Interviewer: The target is the serine-protein kinase RsbW from Oceanospirillaceae. What is the site like?

Designer: It is a mostly helical surface with adjoining loops, and our binder is an 82-residue minibinder. Nothing here is measured: both the structures and the effects on binding are computed predictions.

Interviewer: The target sequence is: MSEGAIFYACRDGHYVLKFVGEVRLTLCSTIDLHLEAVLGRSEISDTLIDLTETSTIDSTSLGLIAKLAIKAGEKGLPRPTLVSTNPDITKILYSMGFDQVFLLLDSMPTSESDLEQVPFVLESEDQVRARIIGAHRVLIDLNESNRNAFKDLVATLESCG

The starting binder, our first template, is: MSEFEKILKKFKKNPEEGSKELNEYLKKNKNLSEKERAALAKAIFFVLFRKGPVEVTKELLKYIIKAGPKKVFKFVLEVMKE

In silico complex, binder last:
């Protein structure tokens, strides 16, 4: 059973985030903490998300990726690029409205080098719940279809105490 | 593997095709066991999280969230381990 892994590089302001394998909810803390650190850096000039080696991905991970695009826009950065070559992944991206916030490509525009693995982070169930909620709130705000799909789940999780 | 478990497996693999057979089963089998309801909830969350929003999961989610927030979160965590 291959577990997912996340890799990144930042060179001359060009940030790349690569997702490999089965990207499941267990990676949500790893993703979110890394993105918070990256978004705090003033030297980032553009971003690329590489899903070309992703076999599966869930809506929590997608919500966290969408958060990157929204925060990049708030900082005046160009629309991030997102690359997917697997038609099943690409269908999911369009179904959740990712064409509204990413430039979607079907092949890598450049080669990748010097990728470093993002270290895995383990968090409490309460911390994970908060990240799941936050990720789906981002998806809710993207379009009406996402809002209808996720609003009741999010409201339910928020009432956990 | 039970008939219901086979239907849920088809639903998880191809939600649009599998949802028709699932809906027919639910129309005919109104009194699901606790085990069957749990399996249904986990299949719905799997599809919602991994396949994206489809019409059938939007409606079925309303049914499942009545189980309460602790049970819903437990199912989410269980799907996370799959």
């Amino acid at each position: 059973m291959s577990e997912g892994a996340i890799f990144y590089a930042c060179r001359d302001g060009h940030y790349v985030l690569k997702f490999v394998g089965e990207v499941r909810l267990t990676l949500c803390s790893t993703i979110d903490l890394h993105l918070e650190a990256v978004l705090g850096r003033s030297e980032i000039s553009d971003t690329l998300i590489d899903l070309t080696e992703t076999s599966t991905i869930d809506s929590t991970s997608l919500g966290l990726i969408a958060k990157l695009a929204i925060k990049a826009g708030e900082k005046g950065l160009p629309r991030p690029t997102l690359v997917s070559t697997n038609p099943d992944i690409t269908k999911i991206l369009y179904s959740m409205g990712f064409d509204q916030v990413f430039l979607l490509l079907d092949s890598m525009p450049t080669s990748e080098s010097d990728l470093e693995q993002v270290p895995f982070v383990l968090e409490s169930e309460d911390q994970v719940r908060a990240r799941i909620i936050g990720a789906h709130r981002v998806l809710i705000d993207l379009n009406e279809s996402n809002r209808n799909a996720f609003k009741d789940l999010v409201a339910t999780l928020e009432s956990c105490g | 593997m039970s008939e219901f478990e086979k239907i849920l497996k088809k639903f998880k693999k191809n939600p649009e095709e599998g949802s028709k057979e699932l809906n027919e089963y639910l129309k005919k089998n109104k009194n699901l066991s606790e085990k069957e309801r749990a399996a249904l909830a986990k299949a719905i969350f799997f599809v919602l999280f991994r396949k994206g929003p489809v019409e059938v999961t939007k409606e079925l989610l309303k049914y499942i969230i009545k189980a309460g927030p602790k049970k819903v979160f437990k199912f989410v965590l269980e799907v996370m381990k799959e």

Each candidate is compared with the template, the best design so far. Which direction does binding move with F73->Y?

Designer: Predicted binding stays about flat, so the template stands. F73, on binder helix 5, lies against the target's E125, R129 and L157. Tyrosine keeps the last two, which suggests that either aromatic ring can serve.

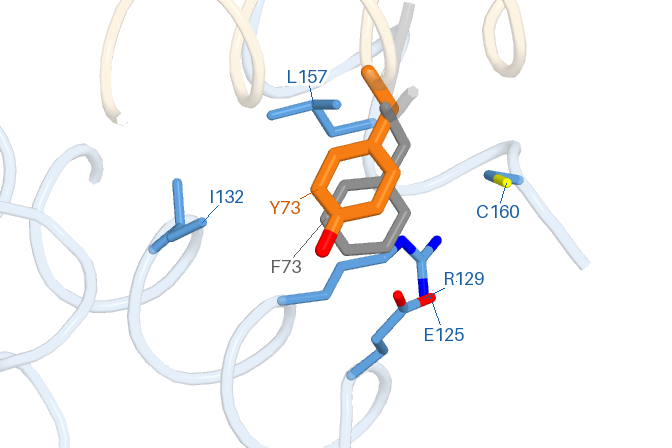
F73->Y beside target E125, R129 and L157, with the old side chain gray, the new one orange and target residues blue. These views use one predicted model apiece and draw its polar contacts as dashes; the text follows the consensus of the predictions, so the two can differ.

Interviewer: Do F49->M, V54->P, V76->I and M80->D together cost us any binding?

Designer: No, predicted binding gains greatly, and this becomes the template. On helix 3, M49 keeps the backbone hydrogen bond to target S59 but gives up phenylalanine's contacts with H136 and L153. In the following loop, P54 meets target S95, where valine had no steady partner. On helix 5, I76 rests on target L157, whereas valine only grazed I132 and L153. D80 keeps methionine's contact with target L25 and adds hydrogen bonds to R24 and the L25 backbone, despite the target's negative D58 nearby. No single swap can take the credit.

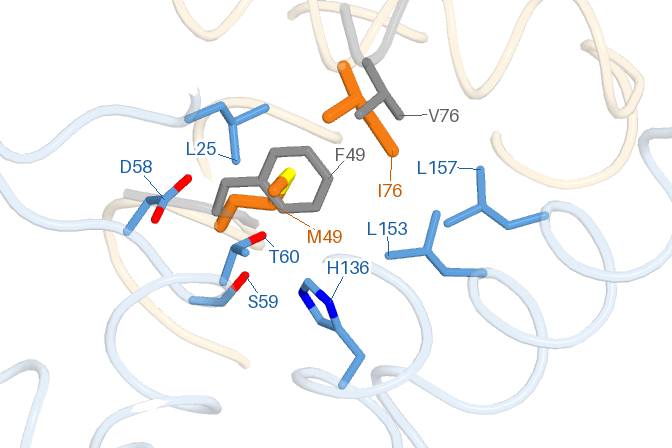
F49->M and V76->I, with target S59, H136, L153 and L157.

Interviewer: Is the combination of M49->N, P69->A, F73->N and K81->Q a gain in affinity?

Designer: No, predicted affinity falls sharply, and we keep the template. There, P69 sits against target T156 and C160, and F73 against E125, R129, I132 and L157. Removing that nonpolar bulk from helix 5 may be the problem, but the swaps come together, and this candidate cannot be placed reliably on the target.

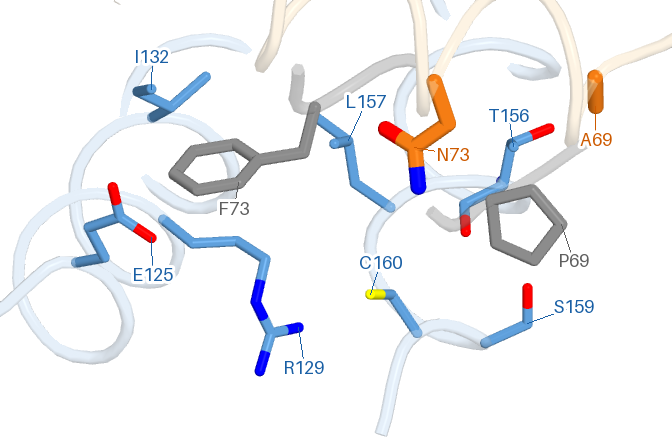
F73->N and P69->A laid onto the template's pose, with target E125, R129, T156, L157 and C160.

Interviewer: Could K51->T cost the binder some of its grip?

Designer: Yes, the modelled grip loosens, so K51 stays. At the end of helix 3, lysine brushes target I92 and S95. Threonine brushes only I92, and binder P54 loses its contact with S95. A side chain that branches close to the backbone may unsettle the adjoining loop.

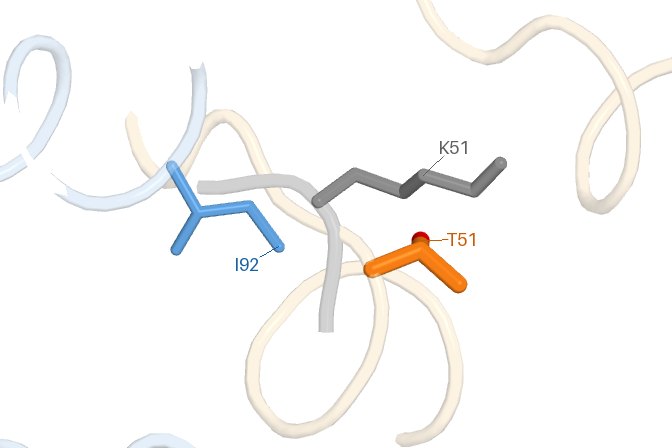
K51->T beside target I92.

Interviewer: Which way does binding move with K81->Y?

Designer: Downward in the prediction, so we keep lysine. Either residue at this helix 5 position only skims target R24. With tyrosine, however, binder E82 loses its backbone hydrogen bond to R24, and P69 leaves target T156. The ring may shift how the helix sits.

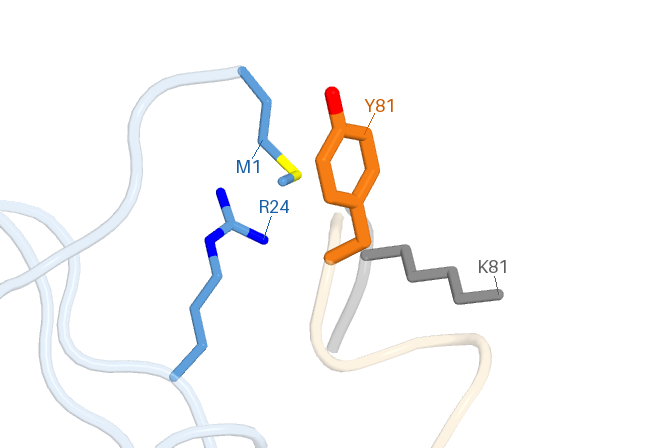
K81->Y with target M1 and R24.

Interviewer: Does E55->Y cost us anything in binding?

Designer: No, it gains predicted binding, and Y55 joins the template. This loop position trades a salt bridge with target K91 for a glancing contact. Elsewhere, binder P53 picks up target N146, and L61 on helix 4 reaches target A149. The benefit may be indirect, and an exposed salt bridge is often worth little because water competes for both charges.

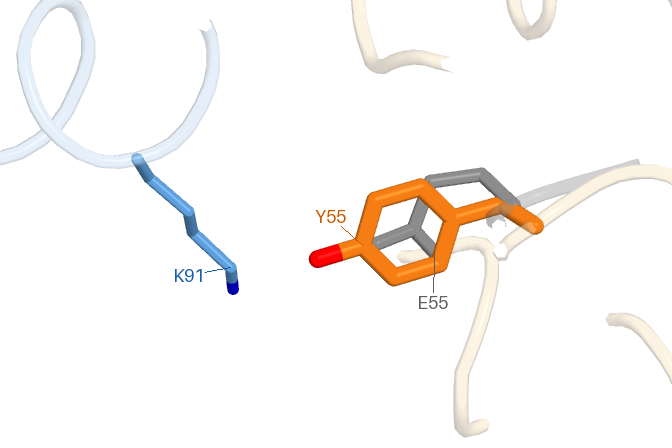
E55->Y beside target K91.

Interviewer: Is G52->H a gain-of-affinity swap?

Designer: No, it greatly reduces computed affinity and is dropped. G52, in the loop after helix 3, lightly touches target S95 and M96. Histidine presses on K91 and I92, but binder K51 loses a backbone hydrogen bond to S95, while P53 and P54 lose target N146 and S95 respectively. Its bulk probably displaces the loop.

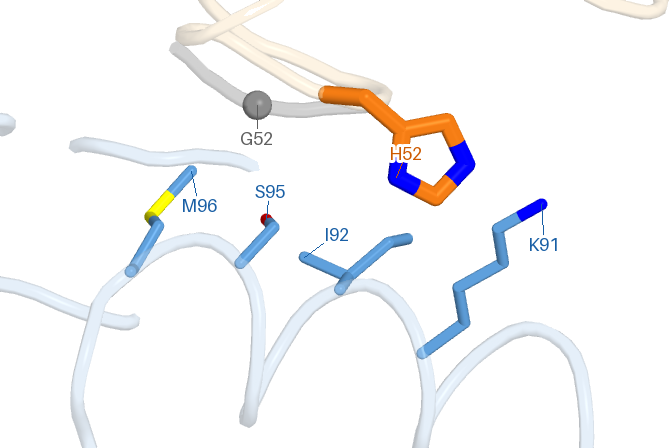
G52->H with target K91, I92, S95 and M96.

Interviewer: Could G52->T cost some grip?

Designer: Yes, the predicted grip loosens, and glycine stays. Threonine makes fuller contact than glycine, meeting target K91, I92 and S95, yet the K51 hydrogen bond goes again, and P53 parts from target N146 and A149. Both swaps suggest that this turn needs glycine's small size or backbone freedom.

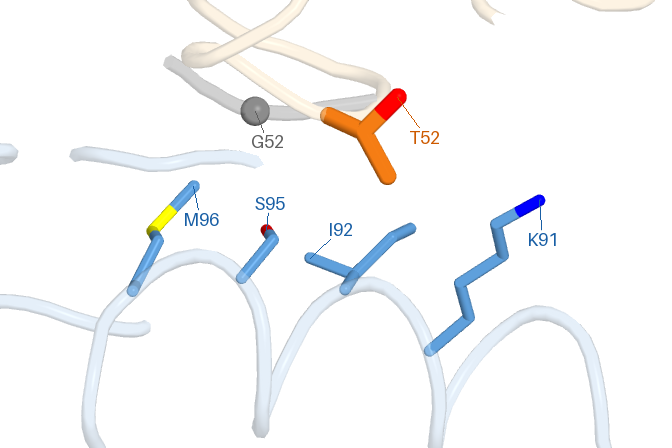
G52->T with target K91, I92, S95 and M96.

Interviewer: Where does binding go with L48->I?

Designer: It is predicted to go down, so L48 remains. From helix 3, leucine nestles against target F150, while isoleucine touches both F150 and A149. Those contacts don't explain the decline, though isoleucine is generally less comfortable in a helix.

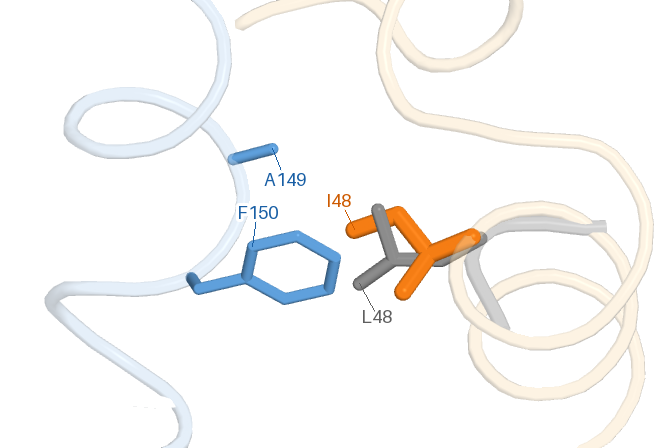
L48->I beside target A149 and F150.

Interviewer: Does L48->F cost us any binding?

Designer: Yes, some modelled binding is lost, and leucine stays again. The ring keeps target F150 and adds L153, but the binder loses the K51 hydrogen bond, P53's contact with N146 and L61's with A149. Both replacements are hydrophobic, so shape seems to matter here.

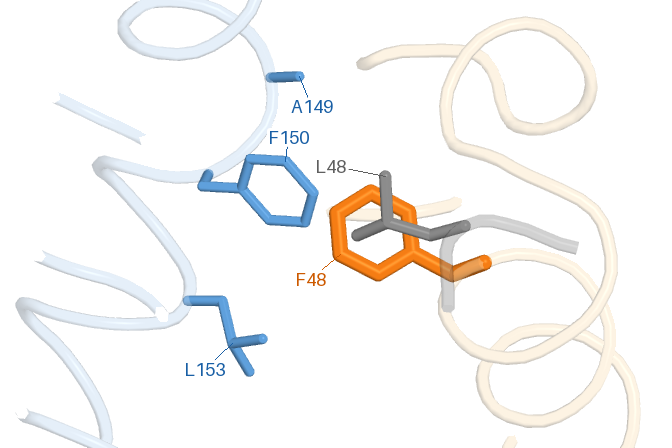
L48->F with target A149, F150 and L153.

Interviewer: Does E16->K raise affinity?

Designer: No, expected affinity is about the same, and the template stands. E16 on helix 2 only grazes target K91, and lysine has no steady partner. A contact so marginal may be why reversing the charge matters little.

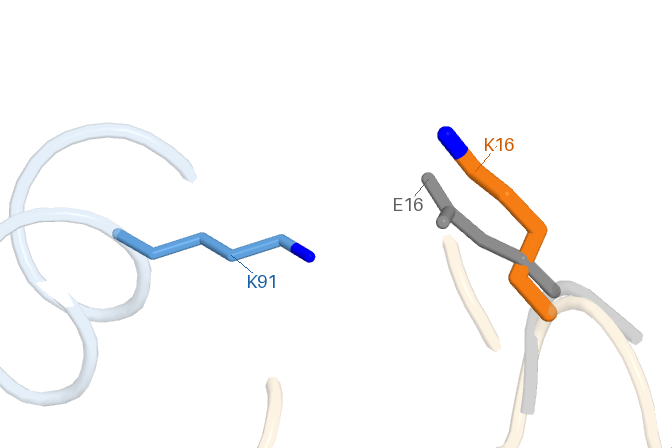
E16->K with target K91.

Interviewer: Could Y55->Q cost the binder some of its hold?

Designer: Yes, the computed hold weakens, so tyrosine stays. Both just skim target K91, but with glutamine the K51 hydrogen bond disappears, as do the contacts P53 and L61 gained with tyrosine. The ring may help seat the loop in a way that merely being uncharged does not.

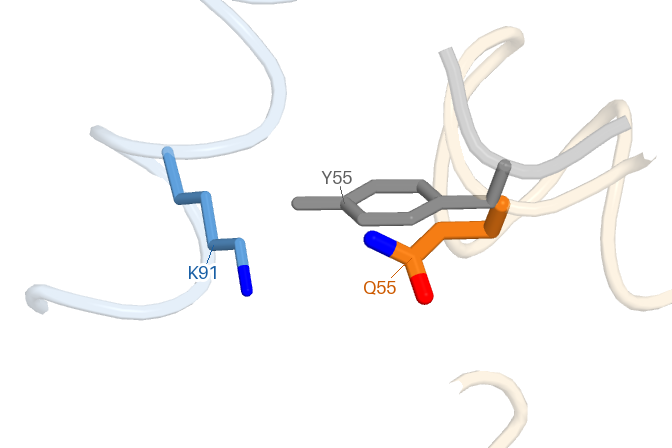
Y55->Q beside target K91.

Interviewer: Which direction does binding take with V72->I?

Designer: It stays roughly level in the prediction, and we keep V72. Both side chains reach from helix 5 to target T156 and L157, so the extra carbon appears to fit without adding much.

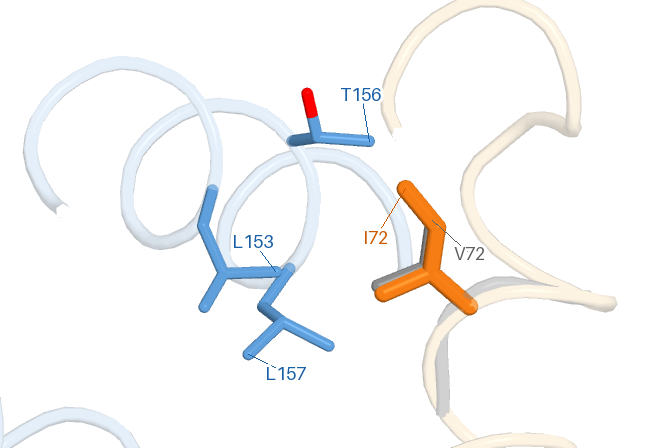
V72->I with target L153, T156 and L157.

Interviewer: Is there a cost to M49->Y, R50->K, P53->I and D80->E together?

Designer: Yes, a large loss of predicted binding, so none is kept. Y49 adds packing against target D58, S59 and T60, plus a hydrogen bond to T60. K50 brushes target I57, D58 and I92, where arginine sat near the like-charged R24. I53 and E80 keep their predecessors' partners. Most of that looks harmless, but K51 loses its hydrogen bond to target S95. Replacing a rigid proline may loosen the loop, though no swap can be singled out.

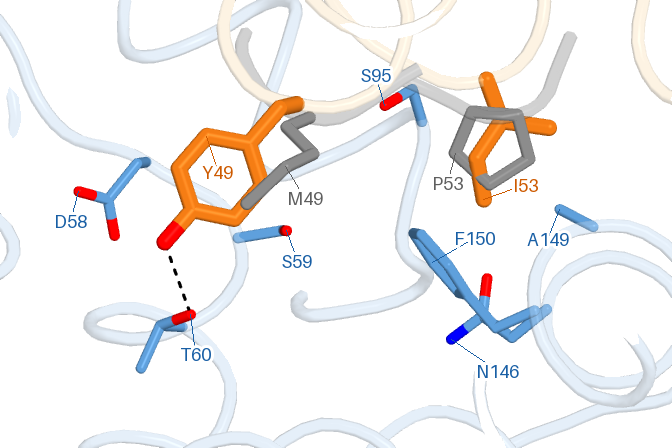
P53->I and M49->Y, with target D58, S59, T60, S95, A149 and F150.

Interviewer: Is F45->L a gain-of-affinity swap?

Designer: Yes, predicted affinity improves greatly, making this the template. On helix 3, phenylalanine rests against target L153, which leucine hardly reaches. Binder R50 gains target T56, while P53 loses N146 and V72 loses L157. The contacts don't account for so large a gain; perhaps the smaller side chain relieves crowding.

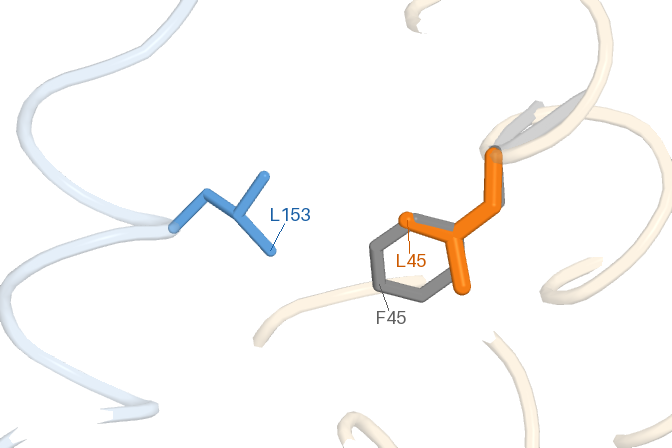
F45->L beside target L153.

Interviewer: Which candidate is best overall?

Designer: That one, which is predicted to bind far better than the start. It carries F45->L, F49->M, V54->P, E55->Y, V76->I and M80->D.

Its sequence is: MSEFEKILKKFKKNPEEGSKELNEYLKKNKNLSEKERAALAKAILFVLMRKGPPYVTKELLKYIIKAGPKKVFKFILEVDKE

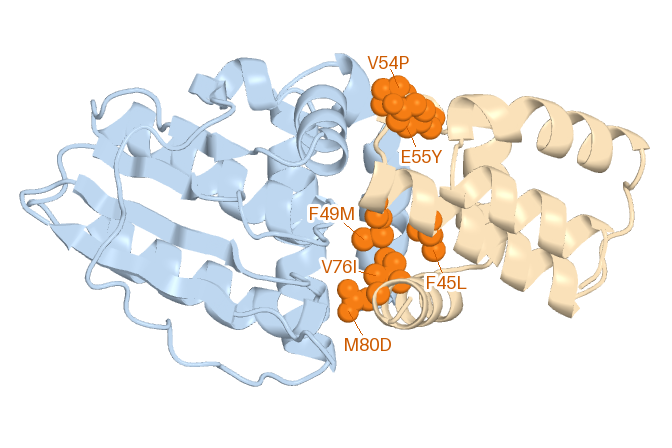
The whole final complex, with the target pale blue, the binder pale orange and side chains that differ from the start as orange spheres.

Interviewer: So what does this target want from a binder?

Designer: The predictions favor nonpolar side chains along the target's stretch from A149 to C160, supplied by binder L48, P53, L61, I65, P69, V72, F73 and I76. Position 72 accepts valine or isoleucine, and 73 phenylalanine or tyrosine. Leucine is preferred to phenylalanine at 45 and 48, and to isoleucine at 48.

Near target S95, they favor lysine at 51 with its backbone hydrogen bond intact, glycine at 52 and tyrosine at 55. Further hydrogen bonds join binder M49 to target S59, D80 to target R24 and L25, and E82 to R24, with lysine preferred to tyrosine at 81. M49, P54, I76 and D80 are supported only as a group.

They disfavor enlarging position 52 and suggest caution about stripping nonpolar bulk from helix 5. Added contacts are a poor guide on their own, since several candidates touch more of the target at the swapped position and still lose predicted binding.